# Reading a binder for a DUF386 family protein, mutation by mutation

Our target is a DUF386 family protein from unclassified *Lactococcus*; the sequence shown may be one domain of it. The binder is a minibinder of 63 residues. Everything we discuss, structures and outcomes alike, comes from a model's predictions and not from an experiment.

The target: MREQLKMIIDSINQMQRYLGIHPNLDQAIHYLVSTDIQKLGTGKFDIAGEDVFLMIRDAELSKKTSSIFEYHEKYMDIHLMIKGTETSKYGQSVDNSTKSYDEKTDCGSIVSNSMQINSIDEQTFIMYFPDEAHQPDNYFSGSEQVIKAVMKVRLK

The starting binder: MSELEEAVERLMEKAERVDREYREKYGLPVSIIQNEVDEDAPDYRPVGAYIRNGRVYVEVEPA

Folding the sequences together gives this model.
């Protein structure tokens, strides 16, 4: 608990605060600070093999509600907005009896009945660590079509 | 739709309005904190708000 990494939300201009946590995260941060990802276009970009890669995609934000969150066991996520705003939910009181996990995709699902509901704009990033329940791609305002980046960083 | 899903729907409808109201008032991105979805709650209400690190945090509770 005391030394466990937990969800981080901060300004894209403050990414350097998080150097020194893990060498793969350091590589991700250095890339994000030194590269104008707004100019890359959609796609998958390998930064350090399978340990660090960036995915940029068009997304249609959801107006549907759900208590089902996703989580990962091996990778952490860094979520950033290229264009637009999304709402991203962070689940803190999960029901472990609802857990399912696909090792091939490192993607699990779980029900949470607590949440922090975070608006993420073009000046914000959010980091989700392994085992943390999250539900991105929600719509509250602006365009329903956005362009978002997710950096995958292998921690396990 | 389950009782939990209906309760989440009511929470999200209120959260959308809270997000809009506070974002428009302060010109900052908003985080809304709900510690537990109450399946019996007909609504939610803001019970506190603060600004930290360029972000408005609004706590809501079942009403």
């Amino acid at each position: 608990m005391r030394e466990q990494l937990k969800m981080i939300i901060d300004s894209i201009n403050q990414m350097q605060r998080y150097l020194g946590i893990h060498p793969n995260l350091d590589q991700a941060i250095h890339y994000l600070v030194s590269t104008d990802i707004q100019k890359l276009g959609t796609g998958k970009f390998d930064i350090a093999g399978e340990d660090v890669f960036l995915m940029i995609r068009d997304a249609e934000l959801s107006k549907k509600t759900s208590s089902i969150f996703e989580y990962h066991e091996k990778y952490m996520d860094i979520h950033l907005m290229i264009k637009g705003t999304e709402t991203s939910k962070y689940g803190q009181s999960v029901d472990n009896s609802t857990k399912s996990y696909d090792e091939k995709t490192d993607c699990g699902s779980i029900v949470s009945n607590s949440m922090q509901i975070n608006s993420i704009d073009e000046q914000t990033f959010i980091m989700y660590f392994p085992d943390e329940a999250h539900q991105p791609d929600n719509y509250f305002s602006g365009s329903e079509q956005v362009i978002k980046a997710v950096m995958k960083v292998r921690l396990k | 739709m389950s009782e939990l899903e209906e309760a989440v729907e009511r929470l999200m409808e209120k959260a959308e309005r809270v997000d809009r109201e506070y974002r428009e008032k302060y010109g900052l991105p908003v985080s809304i904190i709900q510690n537990e979805v109450d399946e019996d709650a007909p609504d939610y209400r803001p019970v506190g708000a603060y600004i930290r690190n360029g972000r408005v945090y609004v706590e809501v509770e079942p009403a």

## The site

Start with the target. Its strand residues Met115 to Ser119 form an edge that another strand can pair with. Around that edge sit Thr65 and Ser67 in a loop, Lys89 in a strand, and the aromatic ring of Phe140. Ile9 and Asp10 lie on another strand nearby.

The binder meets this surface with two main elements. Its first helix lays Leu4, Val8, Leu11, Met12, Ala15 and Asp19 across the loop and the greasy patch. Its first strand, Val30 to Gln34, runs along the target's edge, with backbone hydrogen bonds from Val30, Ile32 and Gln34. Arg55 and Asn53 reach toward the Ile9 and Asp10 side.

At each step, mutations are made on the best design so far, which I call the baseline. At first, that is the starting binder.

## Step 1: L4S + V30I + S31A

Three mutations come together. Leu4, early in the helix, rests against the target's Ser67. Val30 pairs through its backbone with Ser119, and Ser31 hydrogen-bonds to Asn118.

The binder with L4S + V30I + S31A is predicted to underperform the baseline by a wide margin, so the baseline stays. The model gives no trustworthy placement for the new side chains. One plausible reason is that alanine at 31 cannot make serine's side-chain hydrogen bond, but the three changes are not separated.

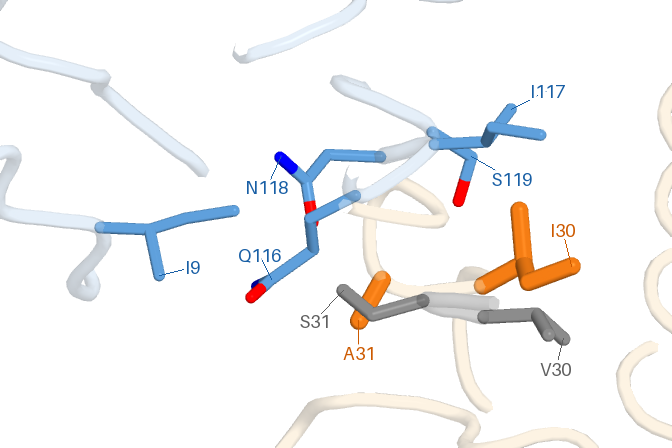
Close-up of S31A and V30I, laid onto the earlier design's pose, with the old side chains in gray, the new ones in orange and target residues Ile9, Gln116, Ile117, Asn118 and Ser119 in blue. Dashes in these pictures mark polar contacts in a single prediction; only those that persist from model to model count as bonds in the text.

## Step 2: M12L + D19S

Met12 sits mid-helix and touches the target's Lys89, Ile117 and Phe140. Asp19, further along the same helix, also leans on Phe140.

The effect of M12L + D19S on target engagement, as modelled, is a large reduction relative to the baseline, which carries on unchanged. The new contacts cannot be read with confidence. Serine is smaller than aspartate, so it may cover less of Phe140; the leucine could matter too, and this pair cannot tell us which.

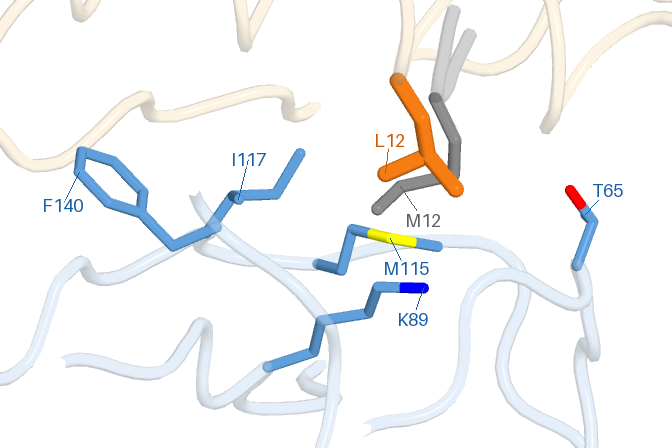
Close-up of M12L with target residues Thr65, Lys89, Met115, Ile117 and Phe140.

## Step 3: L4Q + M12F + Q34R

Here Leu4 and Met12 change again, to other residues, and Gln34 joins them. Gln34 is on the strand, and its backbone pairs with the target's Met115.

The binder is altered by L4Q + M12F + Q34R, and its predicted grip on the target is much loosened. The baseline is kept. Again the model does not settle on a reliable arrangement. Arginine at 34 brings a positive charge next to uncharged Met115, which may be unwelcome, but any of the three could be responsible.

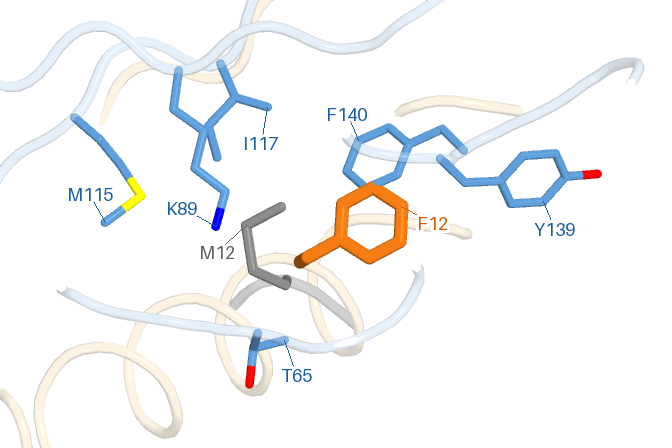
Close-up of M12F, laid onto the earlier design's pose, with target residues Thr65, Lys89, Met115, Ile117, Tyr139 and Phe140.

## Step 4: Q34V + R55H

Gln34 changes once more, this time to valine. Arg55, on the third strand, packs against the target's Ile9, and its side chain hydrogen-bonds to the backbone of Ser119.

Under Q34V + R55H, binding to the target is predicted to be far worse, and the baseline holds its place. No dependable contacts emerge for either new residue. Histidine is shorter than arginine and carries less positive charge, so it may fail to make both of Arg55's contacts.

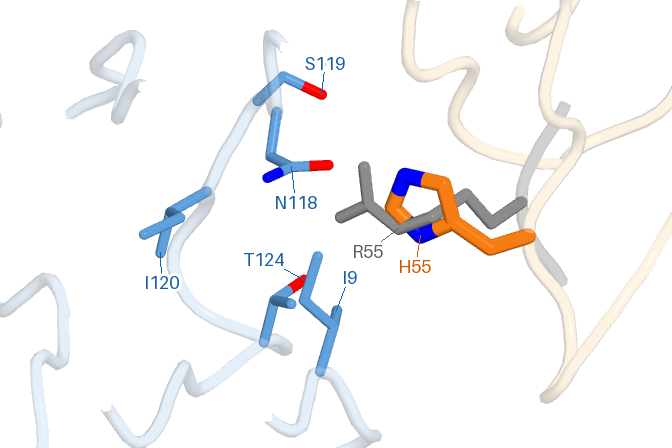
Close-up of R55H with target residues Ile9, Asn118, Ser119, Ile120 and Thr124.

## Step 5: L4P + S31I

We return to two familiar positions: Leu4, against Ser67, and Ser31, bonded to Asn118.

It is L4P + S31I whose computed consequences are reported here: binding worsens, and by a lot. Neither mutation is carried forward. The new pose is too uncertain to interpret. Isoleucine, like alanine, has no side-chain group to hydrogen-bond with Asn118, which may be part of the story; the proline remains a second suspect.

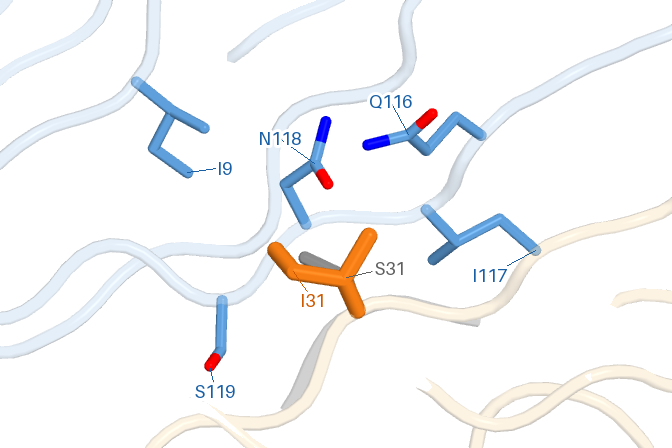
Close-up of S31I, laid onto the earlier design's pose, with target residues Ile9, Gln116, Ile117, Asn118 and Ser119.

## Step 6: E9M + N35V

Glu9 is on the helix, against the target's Thr65. Asn35 is in the loop after the strand and makes only slight contact with Asn113 and Ser114.

The binder with E9M + N35V is predicted to fall far short of the baseline, which stays as it was. The model cannot place the new side chains convincingly. Both mutations swap a polar side chain for a greasy one beside polar target residues, a likely mismatch, though the share of each is unknown.

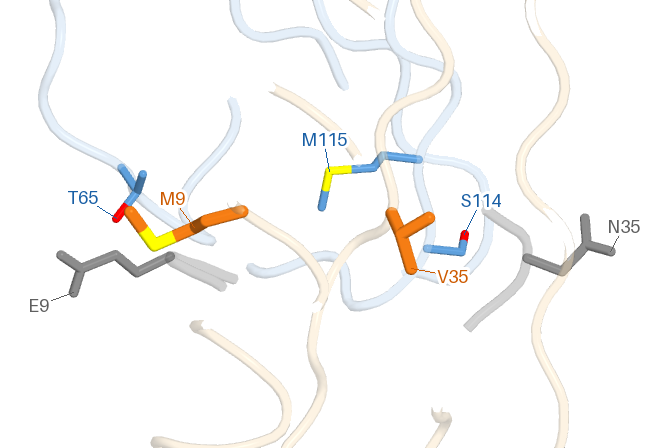
Close-up of N35V and E9M, laid onto the earlier design's pose, with target residues Thr65, Ser114 and Met115.

## Step 7: L4Q + P42E

Leu4 still packs on Ser67. Pro42 is in a loop and has no steady contact with the target.

The effect of L4Q + P42E on target engagement is a predicted improvement over the baseline. Both mutations are carried forward, so the baseline now has Gln4 and Glu42. Gln4 hydrogen-bonds to the target's Asn113, while Glu42 still touches nothing steadily. A polar side chain probably suits this polar corner better than leucine, although P42E was never tested apart from it.

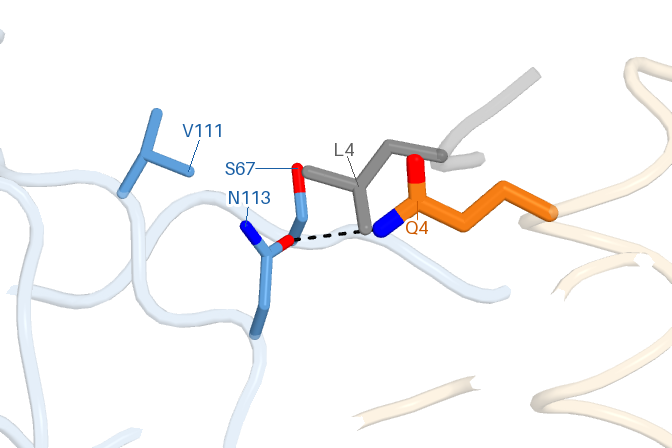
Close-up of L4Q with target residues Ser67, Val111 and Asn113.

## Step 8: R23Q + N35K

Arg23, near the end of the helix, hydrogen-bonds to the target's Ser119 and forms a salt bridge with Asp121. Asn35 again grazes Asn113 and Ser114.

The binder is altered by R23Q + N35K, and its modelled grip is greatly loosened. The baseline from step 7 remains. The replacements have no reliable pose. Glutamine is neutral, so it cannot keep the salt bridge to Asp121; that is the most natural reading, with N35K as an unresolved companion.

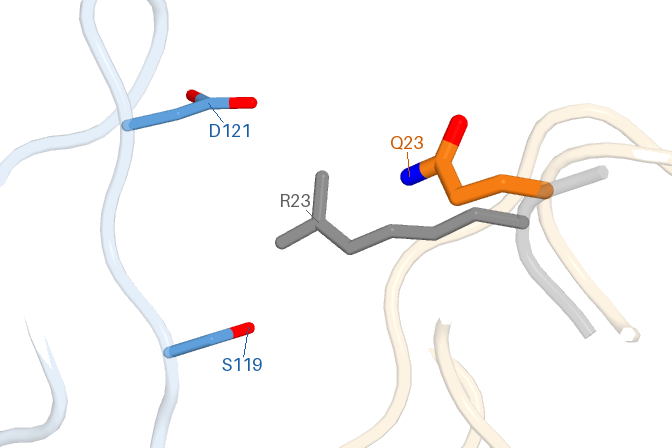
Close-up of R23Q with target residues Ser119 and Asp121.

## Step 9: E36N + R55S

Glu36 is in the loop and brushes Asn113 and Ser114. Arg55 holds its place on Ile9 and the backbone of Ser119.

Under E36N + R55S, binding is predicted to be far worse, and the baseline does not move. Contacts for the new residues are not resolved. Serine is much smaller than arginine and has no charge, so it probably cannot span the same ground.

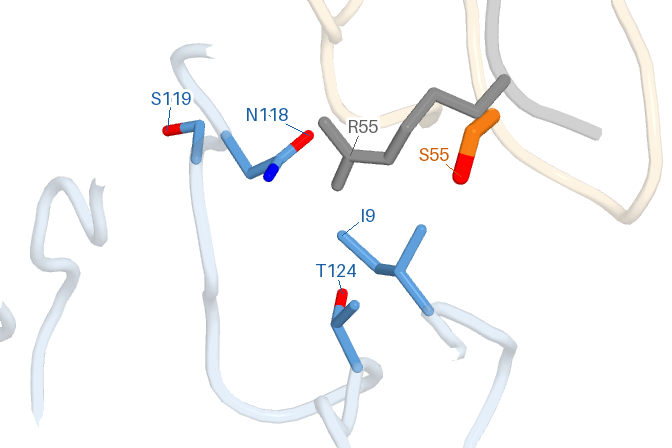
Close-up of R55S with target residues Ile9, Asn118, Ser119 and Thr124.

## Step 10: A15G + N53D

Ala15, on the helix, packs on the target's Ile117. Asn53, in a loop, is busy: it hydrogen-bonds to Asp10, Arg17, Tyr18 and the backbone of Ile9.

It is A15G + N53D whose consequences are reported here: predicted binding worsens, plainly but less drastically than in the step before. The baseline stays. Gly15 has no steady contact, and Asp53 only grazes Arg17. Ser31 and Ile32 gain some packing, while Met12 loses Ile117. An aspartate facing the target's Asp10 sets two negative charges against each other, a probable cost.

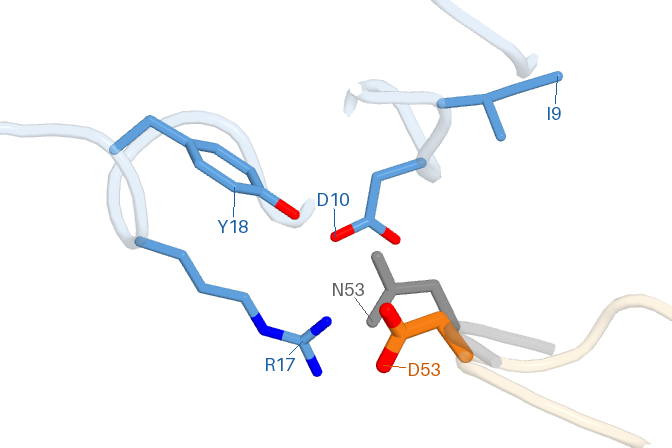
Close-up of N53D with target residues Ile9, Asp10, Arg17 and Tyr18.

## Step 11: V8Q + D19F

Val8 packs on the target's Thr65 and Met115. Asp19 hydrogen-bonds to Ser119 and packs on Phe140.

The binder with V8Q + D19F is predicted to underperform the baseline heavily, and neither mutation is kept. This time the contacts are visible. Gln8 packs on Ser67 and Met115 and bonds to the backbone of Ser112; Phe19 packs on Ile117 and Phe140. Yet Gln34 loses its backbone bond to Met115, and Asn53 its bond to Asp10. Phenylalanine also cannot hydrogen-bond to Ser119 through its side chain, which may contribute.

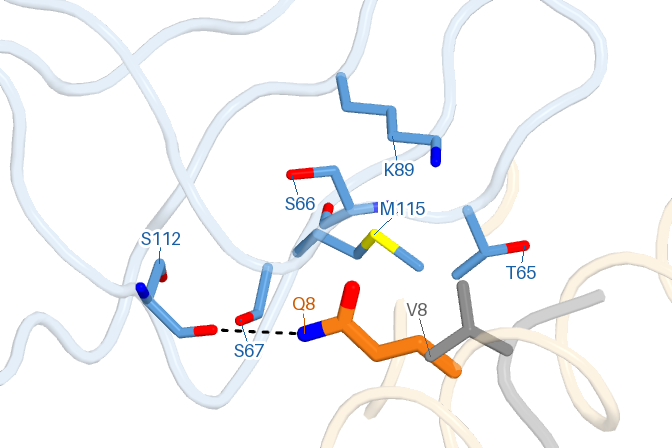
Close-up of V8Q with target residues Thr65, Ser66, Ser67, Lys89, Ser112 and Met115.

## Step 12: L11R + M12Q + R55N

Leu11 packs on Ile117. Met12 touches Thr87, Lys89, Ile117 and Asn138. Arg55 is as before.

The effect of L11R + M12Q + R55N on target engagement is a large predicted reduction relative to the baseline, which is retained. No new contact can be trusted. The helix mutations put a charge and a polar group where greasy side chains met Ile117, a likely penalty, and R55N removes a charge as well. The three are not separated.

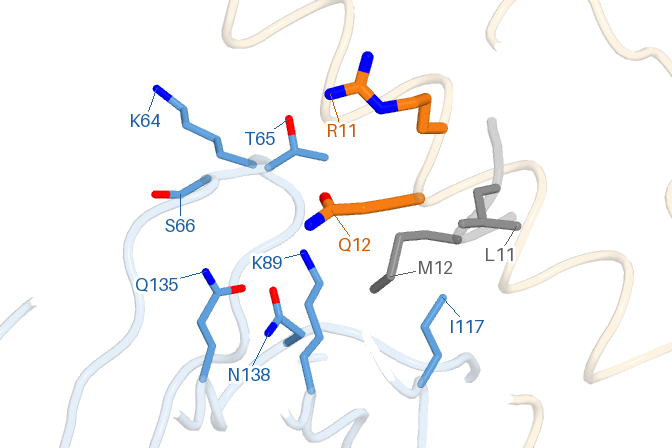
Close-up of M12Q and L11R, laid onto the earlier design's pose, with target residues Lys64, Thr65, Ser66, Lys89, Ile117, Gln135 and Asn138.

## Step 13: E9Q + D19N + Q34A

Glu9 packs on Thr65. Asp19 bonds to Ser119 and packs on Phe140. Gln34 pairs with Met115 through its backbone.

The binder is altered by E9Q + D19N + Q34A, and its grip is predicted to tighten. All three are carried forward, joining Gln4 and Glu42 in the baseline. Gln9, Asn19 and Ala34 keep the very contacts of the residues they replace, so the contacts do not explain the gain. Two negative charges are gone, which may help, but no single mutation can claim the credit.

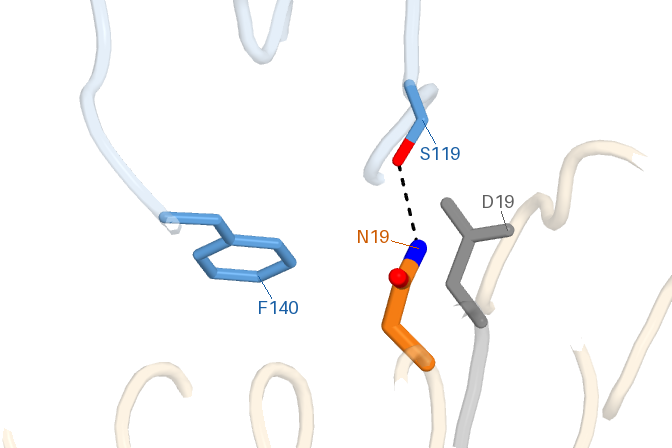
Close-up of D19N with target residues Ser119 and Phe140.

## Step 14: L11Y + M12Y

Leu11 packs on Met115 and Ile117; Met12 on Lys89, Ile117 and Phe140.

Under L11Y + M12Y, binding to the target is predicted to be far worse, so the baseline of step 13 stands. The model finds no firm pose for either tyrosine. Two bulky rings side by side may be more than this patch can accommodate, though we cannot say which one matters more.

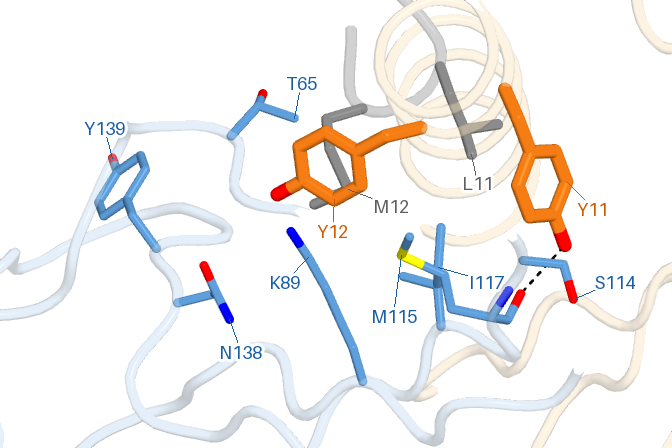
Close-up of M12Y and L11Y with target residues Thr65, Lys89, Ser114, Met115, Ile117, Asn138 and Tyr139.

## Step 15: Q4R + M12F

Gln4 now hydrogen-bonds to Ser67. Met12 touches Lys89, Ile117 and Phe140.

It is Q4R + M12F whose computed consequences are reported here: binding roughly holds. With no clear gain, the baseline is unchanged. Arg4 packs on Ser67 and bonds to Asn113. Phe12 reaches Thr65, Lys89, Asn138 and Phe140 but gives up Ile117. Glu5 gains contacts with Ser66 and Ser67, while Glu5, Val8 and Gln9 all let go of Thr65. Gains and losses seem to offset each other.

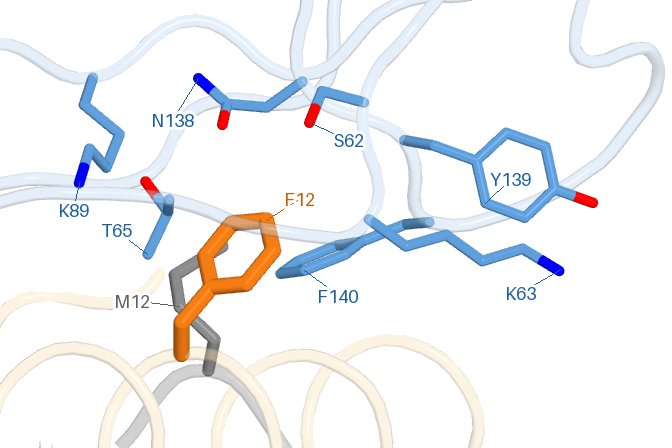
Close-up of M12F with target residues Ser62, Lys63, Thr65, Lys89, Asn138, Tyr139 and Phe140.

## Step 16: M12F + I33K + Y57L

Met12 is as before. Ile33, on the first strand, packs on the target's Gln116, and Tyr57, on the third, grazes Ile9 and Gln116.

The binder with M12F + I33K + Y57L is predicted to trail the baseline by a wide margin, and none of the three is kept. Phe12 holds Lys89, Ile117 and Phe140 and adds Thr87. Leu57 packs on Gln116, but Lys33 scarcely meets the surface. Gln4 and Asn19 lose their hydrogen bonds. Trading greasy isoleucine for a charged lysine is a reasonable suspect, not a proven one.

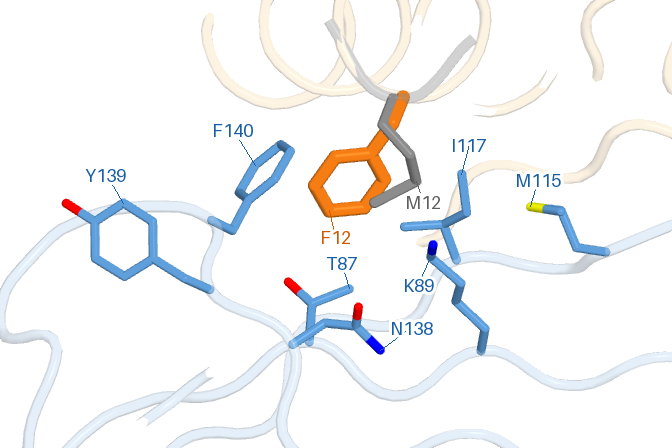
Close-up of M12F with target residues Thr87, Lys89, Met115, Ile117, Asn138, Tyr139 and Phe140.

## The design we end with

The best design is the baseline from step 13: the starting binder with L4Q + P42E + E9Q + D19N + Q34A. It is predicted to bind far better than the start.

The final binder: MSEQEEAVQRLMEKAERVNREYREKYGLPVSIIANEVDEDAEDYRPVGAYIRNGRVYVEVEPA

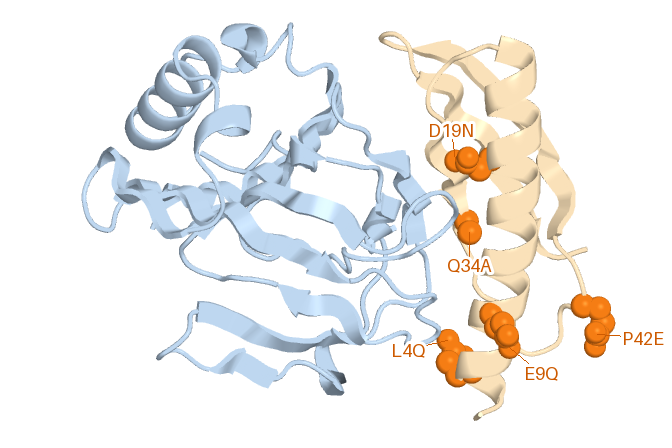
The whole final complex, with the target in pale blue, the binder in pale orange and the side chains that differ from the start as orange spheres.

## What this target wants from a binder

The predictions favor a greasy helix face over Met115, Ile117 and Phe140. Leucine at 11 and methionine at 12 serve it well. Arginine or tyrosine at 11 appears only in losing sets, always with a change at 12. Phenylalanine at 12 is tolerated in one pairing, so size alone does not rule it out.

At the rim of that face, they favor polar, uncharged side chains: glutamine at 4 and 9, asparagine at 19. Each arrived in company, and glutamine at 4 also sat in a losing set, so this is a leaning and not a rule.

Along the strand, keep the backbone pairing with Ser119, Ile117 and Met115. Serine at 31 looks worth keeping for Asn118, since both alanine and isoleucine there came with large losses. At 34, where the backbone makes the contact, alanine fits a winning set; arginine and valine sat in losing ones.

Finally, keep the long, positively charged arginines: 55 for Ile9 and the backbone of Ser119, and 23 for Ser119 and Asp121. Histidine, serine and asparagine at 55 all came with large predicted losses. Avoid a negative charge at 53, facing Asp10, and be wary of lysine at 33. Most of these mutations were tested in groups, so the next useful experiment is to try them one at a time.